Client: The target is thiol reductase thioredoxin from Bacillaceae: MNEWTREKLLEEIEGEETLSVVYFYTPMCGTCGLASKMLNITKELFPNLVFGQIDVNYARELALKWEIESVPCVIVFYKGKLLEKKYALQSVEHLYHWFNELQSKIN

The starting nanobody, numbered sequentially along its chain, is: EVQLVESGGGLVQAGGSLRLSCAASGFTVSSAIFYWYRQAPGKEREWVAAIDIDGSTDYADSVKGRFTISRDNSKNTVYLQMNSLKPEDTAVYYCNVLLRTPSGAAKWYWGQGTQVTVSS

Structure prediction before any mutation:
């Protein structure tokens, strides 16, 4: 996944054609490495979605705005609006079904 | 149990100084990232300052050169030294900490806040 600045993140979530999947992490997070690996695998199954990641220390006020209570955290945006937020990613299979469900909601 | 208790707020005239304290319990302050946030009446809560585990600091542009975040490991306490205070610094100030949980995630915890009022 591409590493985003705060500015790039705000630009990408305004996209009107598809879902934007944003992965929030911090270097001190012990489970964020596994979450990143699962998302990178799942990303290859959804070439039509936008994926990016950001260290929450570069997005402190956005983390407050979106009520991010812990990391790892994944937020899916559609047309600049928070659609869903998850902390427990569990597996690639769960992510696959989750993103499919979300795509069906916007069609 | 993680607890944060802010103190040191009060009423001060413009140009004055205050030092806020955040006393931590349930963890060691040297192992965590600390933040100060503030919320003025009718406004959204905003970030003010941060101190990382390695002791490096960062500040919002509105407070740079006036505010200093610091940590005293012997007292398990984080401070915000506020100098050259302005009426627009009037807010409730919140201490906030990012800690690694036993499961390996990282989670934010908040204090209850302390009021700072700067009169003209």
């Amino acid at each position: 996944m591409n590493e985003w600045t705060r500015e790039k993140l705000l630009e990408e979530i305004e996209g009107e054609e598809t879902l934007s999947v944003v992965y929030f992490y911090t270097p001190m997070c012990g489970t964020c490495g596994l979450a990143s690996k699962m998302l990178n695998i799942t990303k290859e199954l959804f070439p039509n979605l936008v994926f990016g990641q950001i260290d929450v220390n570069y997005a402190r006020e956005l983390a407050l705005k979106w009520e991010i209570e812990s990391v790892p955290c994944v937020i899916v945006f559609y047309k600049g609006k928070l659609l869903e937020k998850k902390y427990a990613l569990q597996s690639v299979e769960h992510l696959y079904h989750w993103f499919n469900e979300l795509q069906s909601k916007i069609n | 149990e993680v607890q944060l208790v802010e103190s040191g707020g009060g009423l001060v005239q413009a140009g004055g100084s205050l030092r806020l304290s955040c006393a931590a319990s349930g963890f060691t302050v040297s192992s965590a990232i600390f933040y100060w946030y503030r919320q003025a009446p009718g406004k959204e809560r905003e970030w003010v300052a941060a101190i990382d585990i390695d002791g490096s600091t960062d500040y919002a542009d509105s407070v740079k050169g006036r505010f200093t975040i610091s940590r005293d490991n012997s007292k398990n306490t984080v401070y915000l030294q506020m100098n050259s205070l302005k009426p627009e610094d009037t807010a409730v100030y919140y201490c906030n900490v990012l800690l690694r949980t036993p499961s390996g995630a990282a989670k934010w915890y908040w204090g209850q806040g302390t009021q700072v009022t700067v009169s003209s």

Consultant: Every structure here is computed, and each verdict on binding is a prediction drawn from a modelled interface, not a measurement.

Client: Is the S31→G + K107→L mutant a stronger binder?

Consultant: No, it is predicted to be far weaker. In the starting design, S31 in CDR1 only grazes target M28, while K107 in CDR3 rests against target S70. The mutant has no reliable docked arrangement. Glycine may loosen CDR1, and leucine may suit the polar serine poorly, but neither can be blamed individually. The starting design remains the parent.

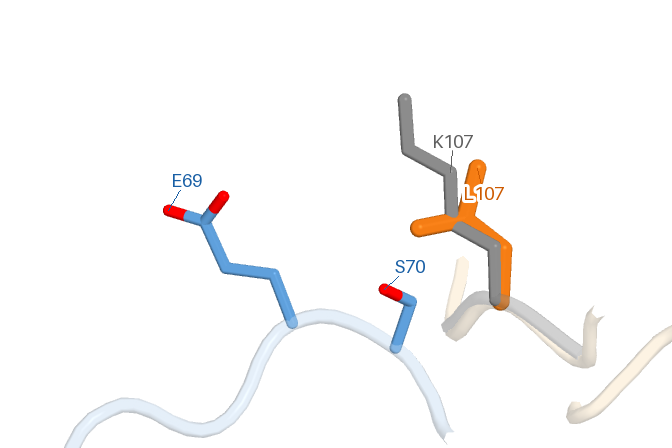
K107→L near target E69 and S70, with the old side chain in gray, the new one in orange and target residues in blue. Throughout, dashed lines are the polar contacts of just the one model drawn; the text follows the consensus of the predictions, so the two can differ.

Client: If R100→Y were made, would binding suffer?

Consultant: Yes, predicted binding suffers badly, and the parent stays. R100 in CDR3 just brushes target M28 and G30, yet with tyrosine the model cannot settle on a complex. Such light contacts don't explain the loss, though a rigid ring may fit this loop less well than a flexible, charged chain.

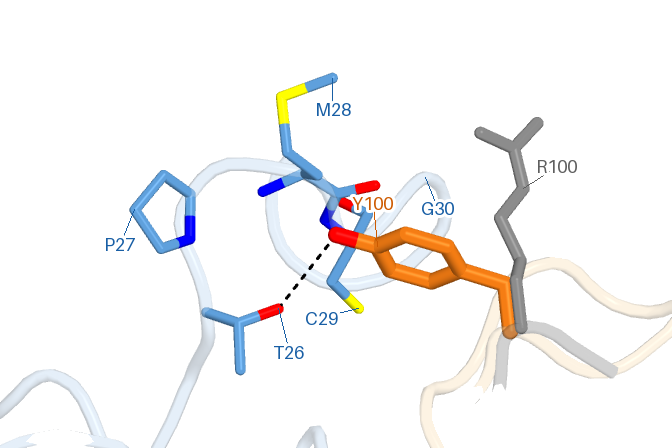
R100→Y beside the target stretch from T26 to G30.

Client: What impact does K107→H have on binding strength?

Consultant: Predicted strength increases, and this mutant becomes the parent. Where lysine only lay against target S70, histidine touches both E69 and S70 and hydrogen-bonds to the E69 backbone. The binder's A106 also gains a backbone hydrogen bond to S70, although its W47 loses packing against target E61. A compact ring with polar nitrogens seems well suited to a loop with exposed backbone.

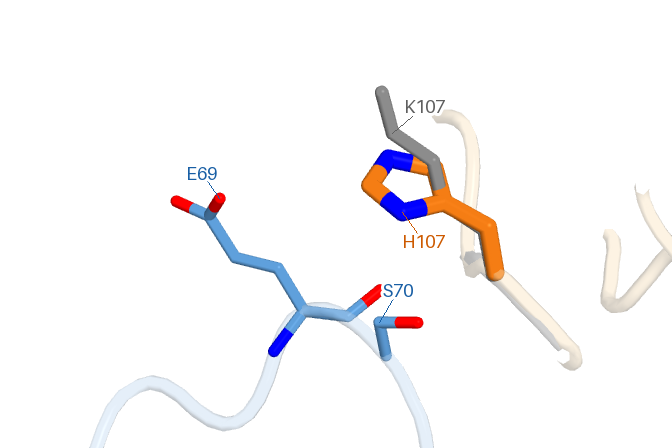
K107→H with target E69 and S70.

Client: Does Y35→E undermine what the parent already does well?

Consultant: Yes, modelled binding weakens, so it is dropped. The binder's Y35, at the end of CDR1, hydrogen-bonds to target N57 and lies against R60. Glutamate forms a salt bridge with R60 but gives up the N57 bond. Meanwhile, the binder's D58 loses its own bridge to R60, and W47 its backbone hydrogen bond to target E61. The new charge appears to replace an existing pairing while sacrificing tyrosine's reach.

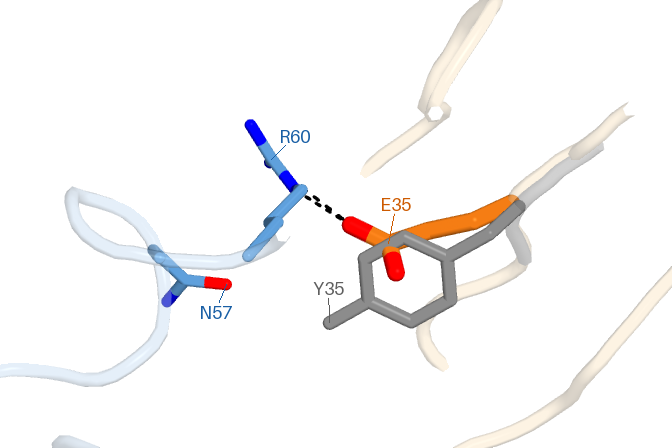
Y35→E with target N57 and R60.

Client: Does the A50→W mutant bind more strongly?

Consultant: No, it is expected to bind about as well, and the parent is kept. A50 in CDR2 hardly reaches target R60. Tryptophan settles against target N57, but the salt bridge from binder D58 to R60 disappears. There is evidently room for a large ring in the model, with the gain and loss perhaps cancelling.

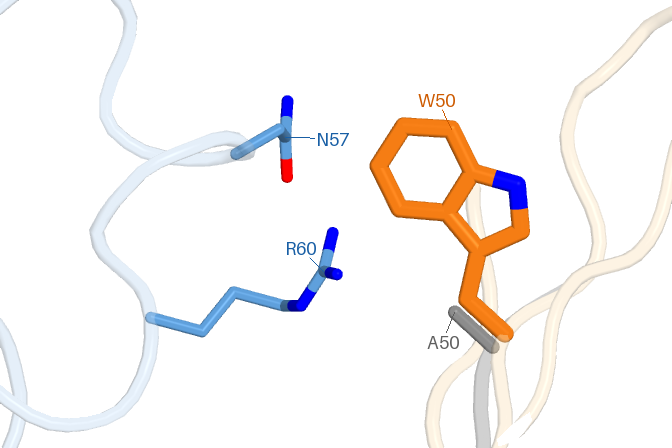
A50→W with target N57 and R60.

Client: Would binding suffer with A106→G?

Consultant: Yes, it is predicted to suffer, so alanine stays. This CDR3 residue makes backbone hydrogen bonds with target S70 and V71, and its methyl group sits against C29. Glycine keeps the bonds but loses the C29 contact, and the neighbouring binder H107 comes away from S70. The methyl probably both fills a small space and steadies the loop.

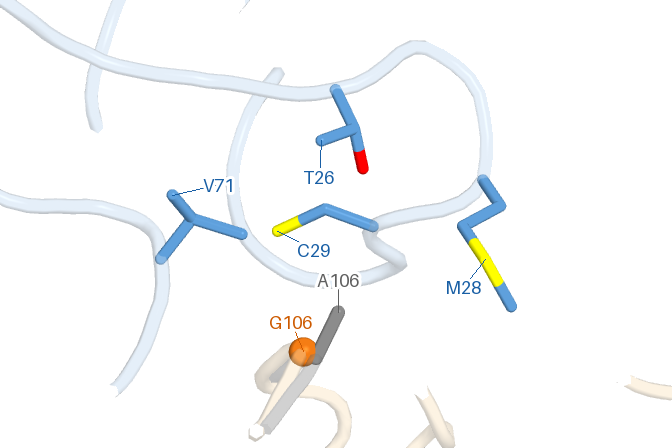
A106→G with target T26, M28, C29 and V71.

Client: How does I53→L + W108→H affect binding strength?

Consultant: Computed strength increases, making this the new parent. In CDR2, leucine sits firmly against target M28, which the parent's isoleucine only skims. In CDR3, histidine keeps the backbone hydrogen bonding and packing with target E69 but gives up tryptophan's contacts with T26, V56, S70 and V71.

Elsewhere, binder I33 and Y35 close onto target N57, and W47 trades its hydrogen bond to E61 for packing. Binder R100 and A106 lose their hydrogen bonds to target M28 and S70, respectively. The interface may simply seat better overall, but neither substitution can take the credit alone.

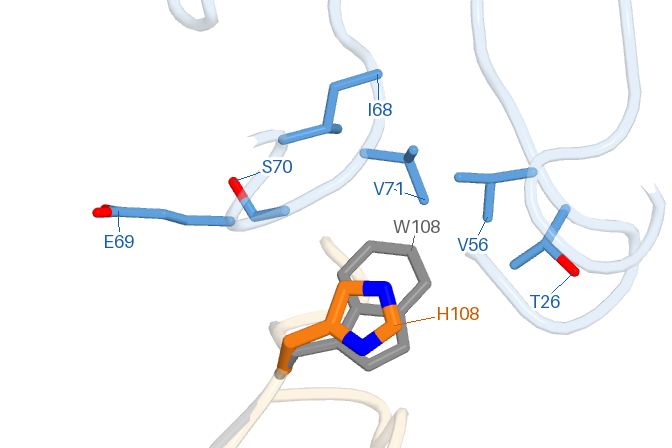
W108→H among target T26, V56 and I68 to V71.

Client: Does D52→L + L99→V undercut the parent's strengths?

Consultant: Yes, severely in the predictions, and the parent stands. D52 in CDR2 hydrogen-bonds to target N57, whereas leucine can only lean on it. In CDR3, L99 grazes target M28, and valine makes no lasting contact. Binder Y35, W47 and L53 also lose their packing on target N57, E61 and M28, respectively. Removing a polar partner for the asparagine is a plausible cause, though L99→V may contribute.

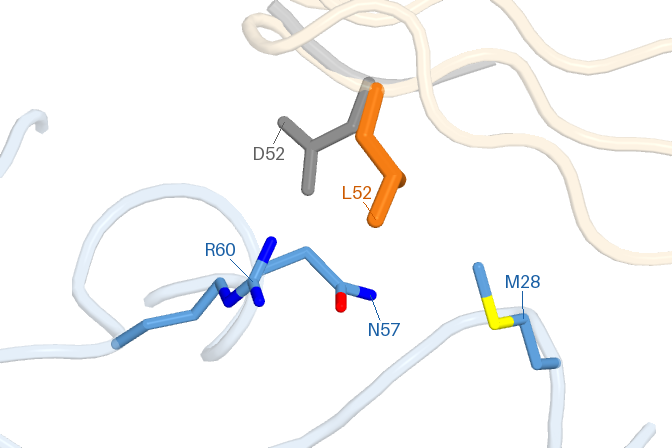
D52→L with target M28, N57 and R60, the old binder laid onto the new pose.

Client: Is Y35→Q + G104→L a stronger binder?

Consultant: No, it is modelled as much weaker and is set aside. The parent's Y35 hydrogen-bonds to target N57 and lies across N57 and R60, while G104 in CDR3 pairs backbone to backbone with target G30 and T31. No dependable complex emerges for the mutant. Glutamine lacks the ring's broad surface, and leucine could crowd a close backbone approach; either might be responsible.

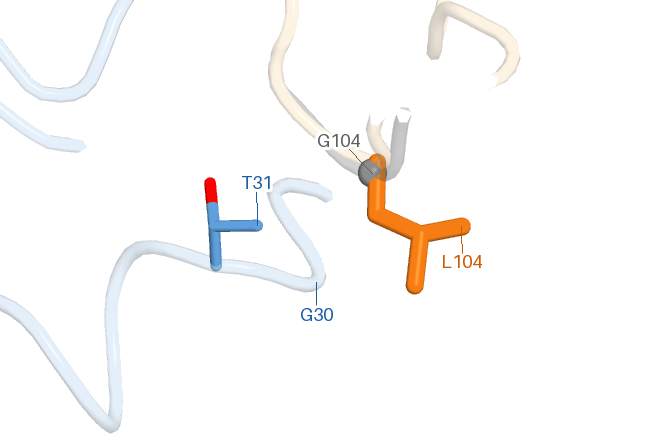
G104→L beside target G30 and T31.

Client: If L98→N were made, would that hurt binding?

Consultant: Yes, predicted binding falls sharply, so leucine is retained. L98 in CDR3 nestles against target T26 and M28, and with asparagine the binder finds no convincing placement. The side chains are similar in size, which suggests that hydrophobic character matters here. An amide is costly to bury beside methionine without hydrogen-bond partners.

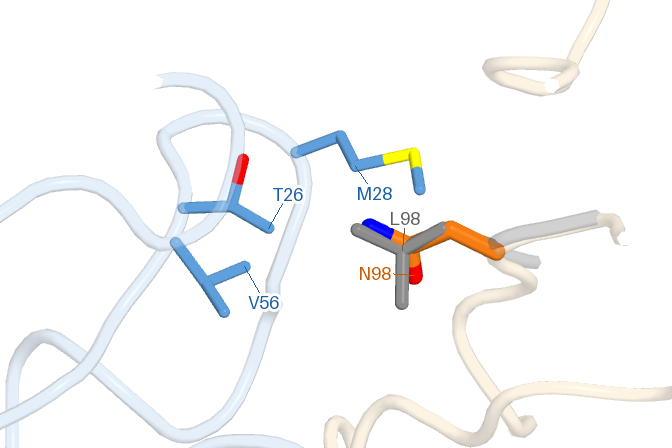
L98→N near target T26, M28 and V56, the mutant laid onto the parent's pose.

Client: What does R100→K + G104→T do to binding strength?

Consultant: It decreases greatly in the model, and the parent is unchanged. Lysine at binder position 100 still brushes target M28, though no longer G30. Threonine at 104 preserves the backbone hydrogen bonds with target G30 and T31 and even adds packing against G30. These contacts don't account for the drop. Replacing glycine may strain the loop, but the two substitutions aren't separated.

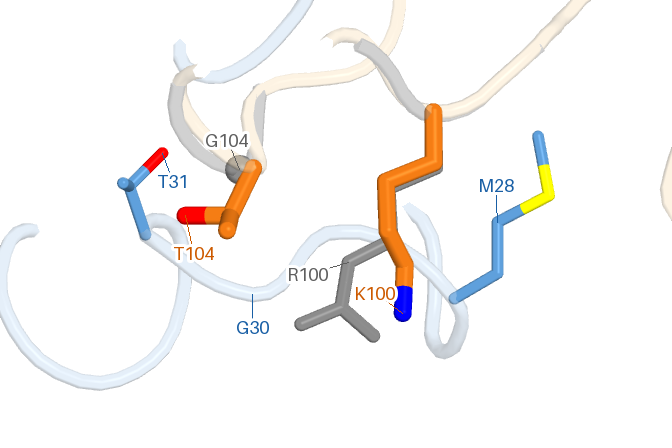
R100→K + G104→T with target M28, G30 and T31.

Client: Does L99→Y + A105→Y undermine what the parent achieves?

Consultant: Yes, it is predicted to bind far worse, and neither substitution is kept. Both CDR3 positions touch the target only lightly in the parent: L99 at M28, and A105 at C29, T31, V71 and P72. With the tyrosines, the docking becomes uncertain. Alanine's many close neighbours suggest little room for a ring, although the trouble could equally come from position 99.

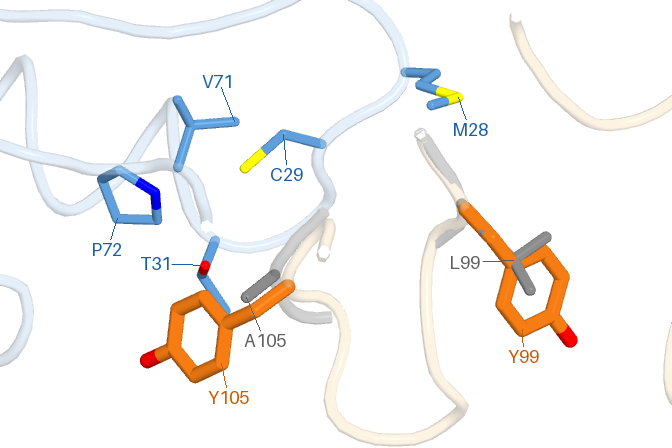
L99→Y + A105→Y near target M28, C29, T31, V71 and P72, the mutant laid onto the parent's pose.

Client: Is the I33→R + H107→Q mutant a tighter binder?

Consultant: No, it is expected to be far weaker, so the parent carries on. I33 in CDR1 lies against target M28 and N57, and binder H107 grips target E69 and S70, with a hydrogen bond to the E69 backbone. The mutant yields no trustworthy pose. Arginine puts a long, charged chain beside methionine, and glutamine removes the ring, but their shares of the loss are unknown.

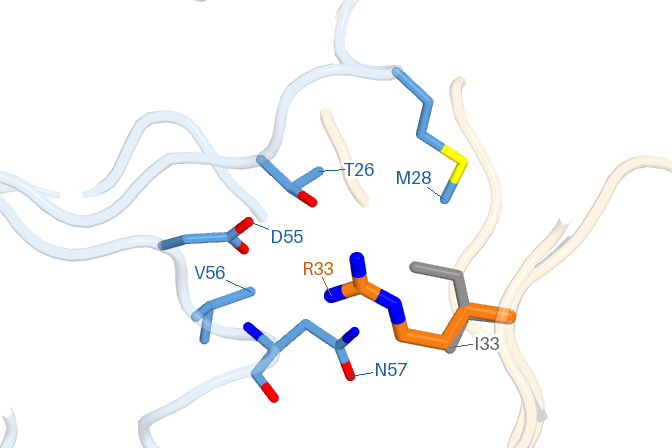
I33→R near target M28, V56 and N57, the mutant laid onto the parent's pose.

Client: Would binding suffer if D52→V + L98→T were made?

Consultant: Yes, heavily, according to the predictions, and both are discarded. Binder D52 supplies a hydrogen bond to target N57, and L98 covers target T26 and M28. The mutant cannot be placed with any certainty. Valine's side chain cannot hydrogen-bond, and threonine is shorter and more polar than leucine. This agrees with the earlier losses involving these positions without showing which matters more.

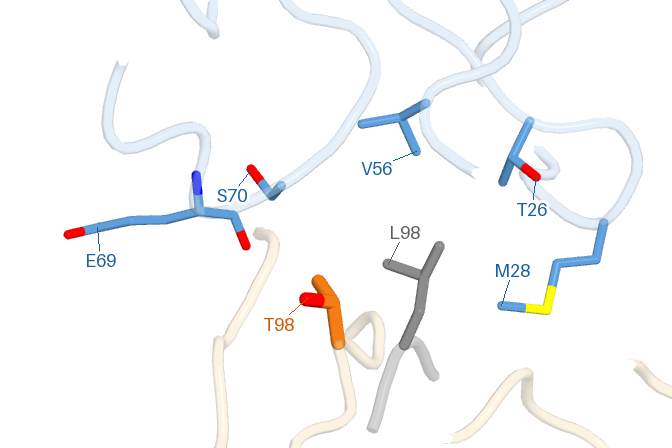
L98→T near target T26, M28 and V56, the mutant laid onto the parent's pose.

Client: What is the impact of L99→Y by itself?

Consultant: Modelled binding strength decreases steeply, so L99 stays. Leucine's faint touch on target M28 gives way to no stable contact, the binder shifts position, and its Y35 and W47 lose packing on target N57 and E61. Leucine may therefore help shape CDR3 more than it grips the target. This substitution could be enough to explain the earlier double-tyrosine result.

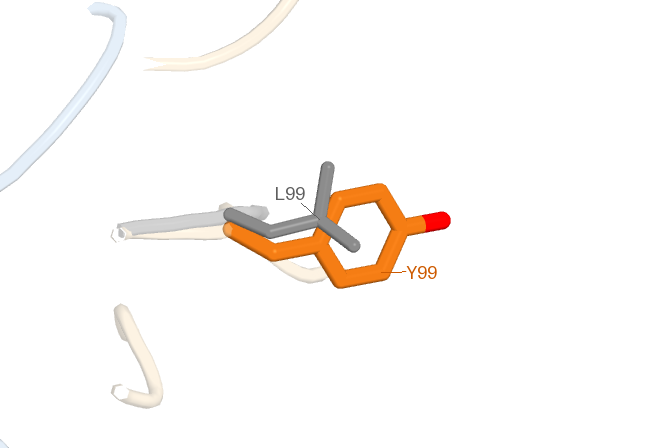
L99→Y, with the old binder laid onto the new pose and no target residue close enough to draw.

Client: Does S31→A + L53→Y erode what the parent does well?

Consultant: Yes, predicted binding is much worse, and the parent holds. Alanine at binder position 31 skims target M28 just as serine does. Tyrosine at 53, however, loses leucine's contact with M28 and finds no steady replacement, while binder D52 loses its hydrogen bond to target N57. The visible damage points toward the bulky ring in CDR2, though S31→A isn't ruled out.

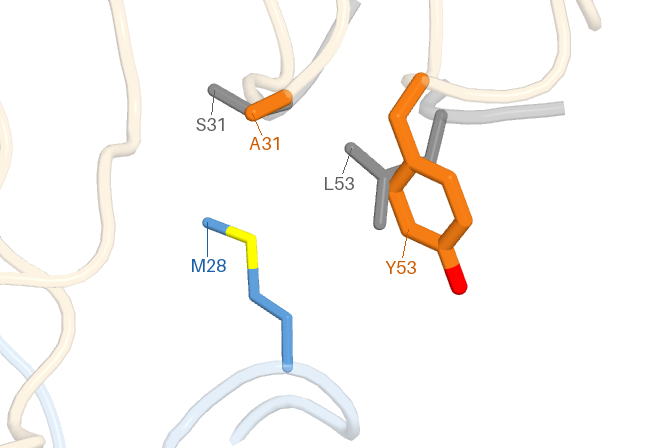
S31→A + L53→Y with target M28.

Client: Is the A105→E mutant a stronger binder?

Consultant: No, it is computed to be far weaker and is not carried forward. The binder's alanine sits lightly among target C29, T31, V71 and P72, whereas glutamate keeps no consistent contact. That mostly nonpolar patch offers no positive partner for a carboxylate, so size, charge or both are likely at fault.

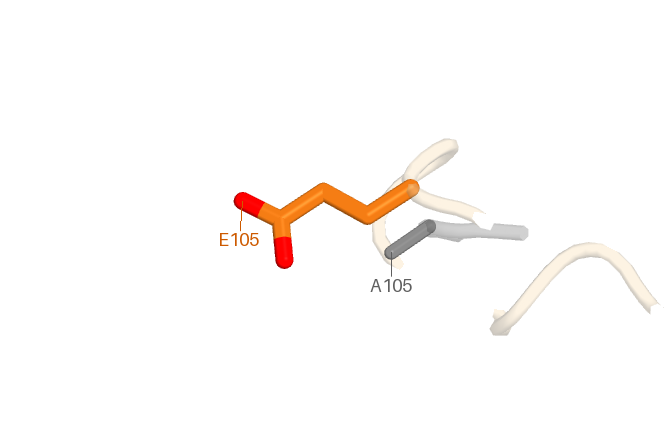
A105→E, with the old binder laid onto the new pose and no target residue near enough to show.

Client: If H108→F were made, would binding suffer?

Consultant: No, predicted binding actually improves, and the substitution is kept. Phenylalanine preserves histidine's backbone hydrogen bonding and packing with target E69, and also reaches V56. Binder W47 regains its backbone hydrogen bond to target E61. A nonpolar ring probably suits the valine better than histidine does. Tryptophan touched V56 too, but it isn't compared directly with phenylalanine.

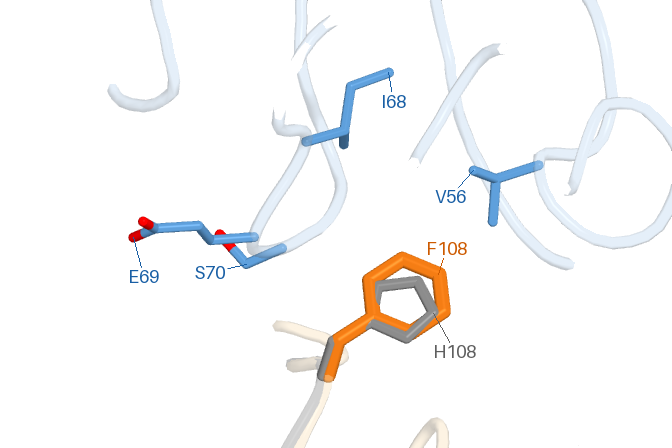
H108→F with target V56, I68, E69 and S70.

Client: Which design is the best overall?

Consultant: The one carrying I53→L + K107→H + W108→F. It is predicted to bind far better than the start, with a confidently modelled interface, though whether it really binds is unknown.

Its sequence is: EVQLVESGGGLVQAGGSLRLSCAASGFTVSSAIFYWYRQAPGKEREWVAAIDLDGSTDYADSVKGRFTISRDNSKNTVYLQMNSLKPEDTAVYYCNVLLRTPSGAAHFYWGQGTQVTVSS

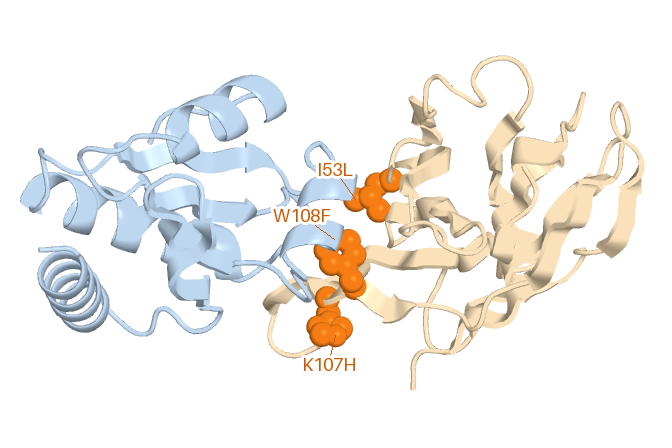
The whole final complex, with the target in pale blue, the binder in pale orange and side chains that differ from the start as orange spheres.

Client: So what does this target want from a binder?

Consultant: The predictions favor a CDR3 that pairs its backbone with the target's loops: binder G104 with G30 and T31, A106 with V71, and F108 with E69. Along that stretch they prefer glycine at 104, alanine at 105 and 106, histidine at 107 to bond with the E69 backbone, and a nonpolar ring at 108 to reach target V56.

Around target M28, they favor aliphatic side chains at binder positions 33, 53 and 98. Target N57 takes hydrogen bonds from binder Y35 and D52, and target R60 pairs with binder D58. In the framework, Y37, R45, W47 and W110 cover target R60, E61 and L64, though none of those binder residues is varied.

The predictions argue against a polar residue at binder position 98, an acid at 35 or 105, glycine at 106, and tyrosine at 99 or 100, even though those last positions hardly touch the target. Replacing D52 or G104 also looks unfavorable, but that evidence comes only from double mutants.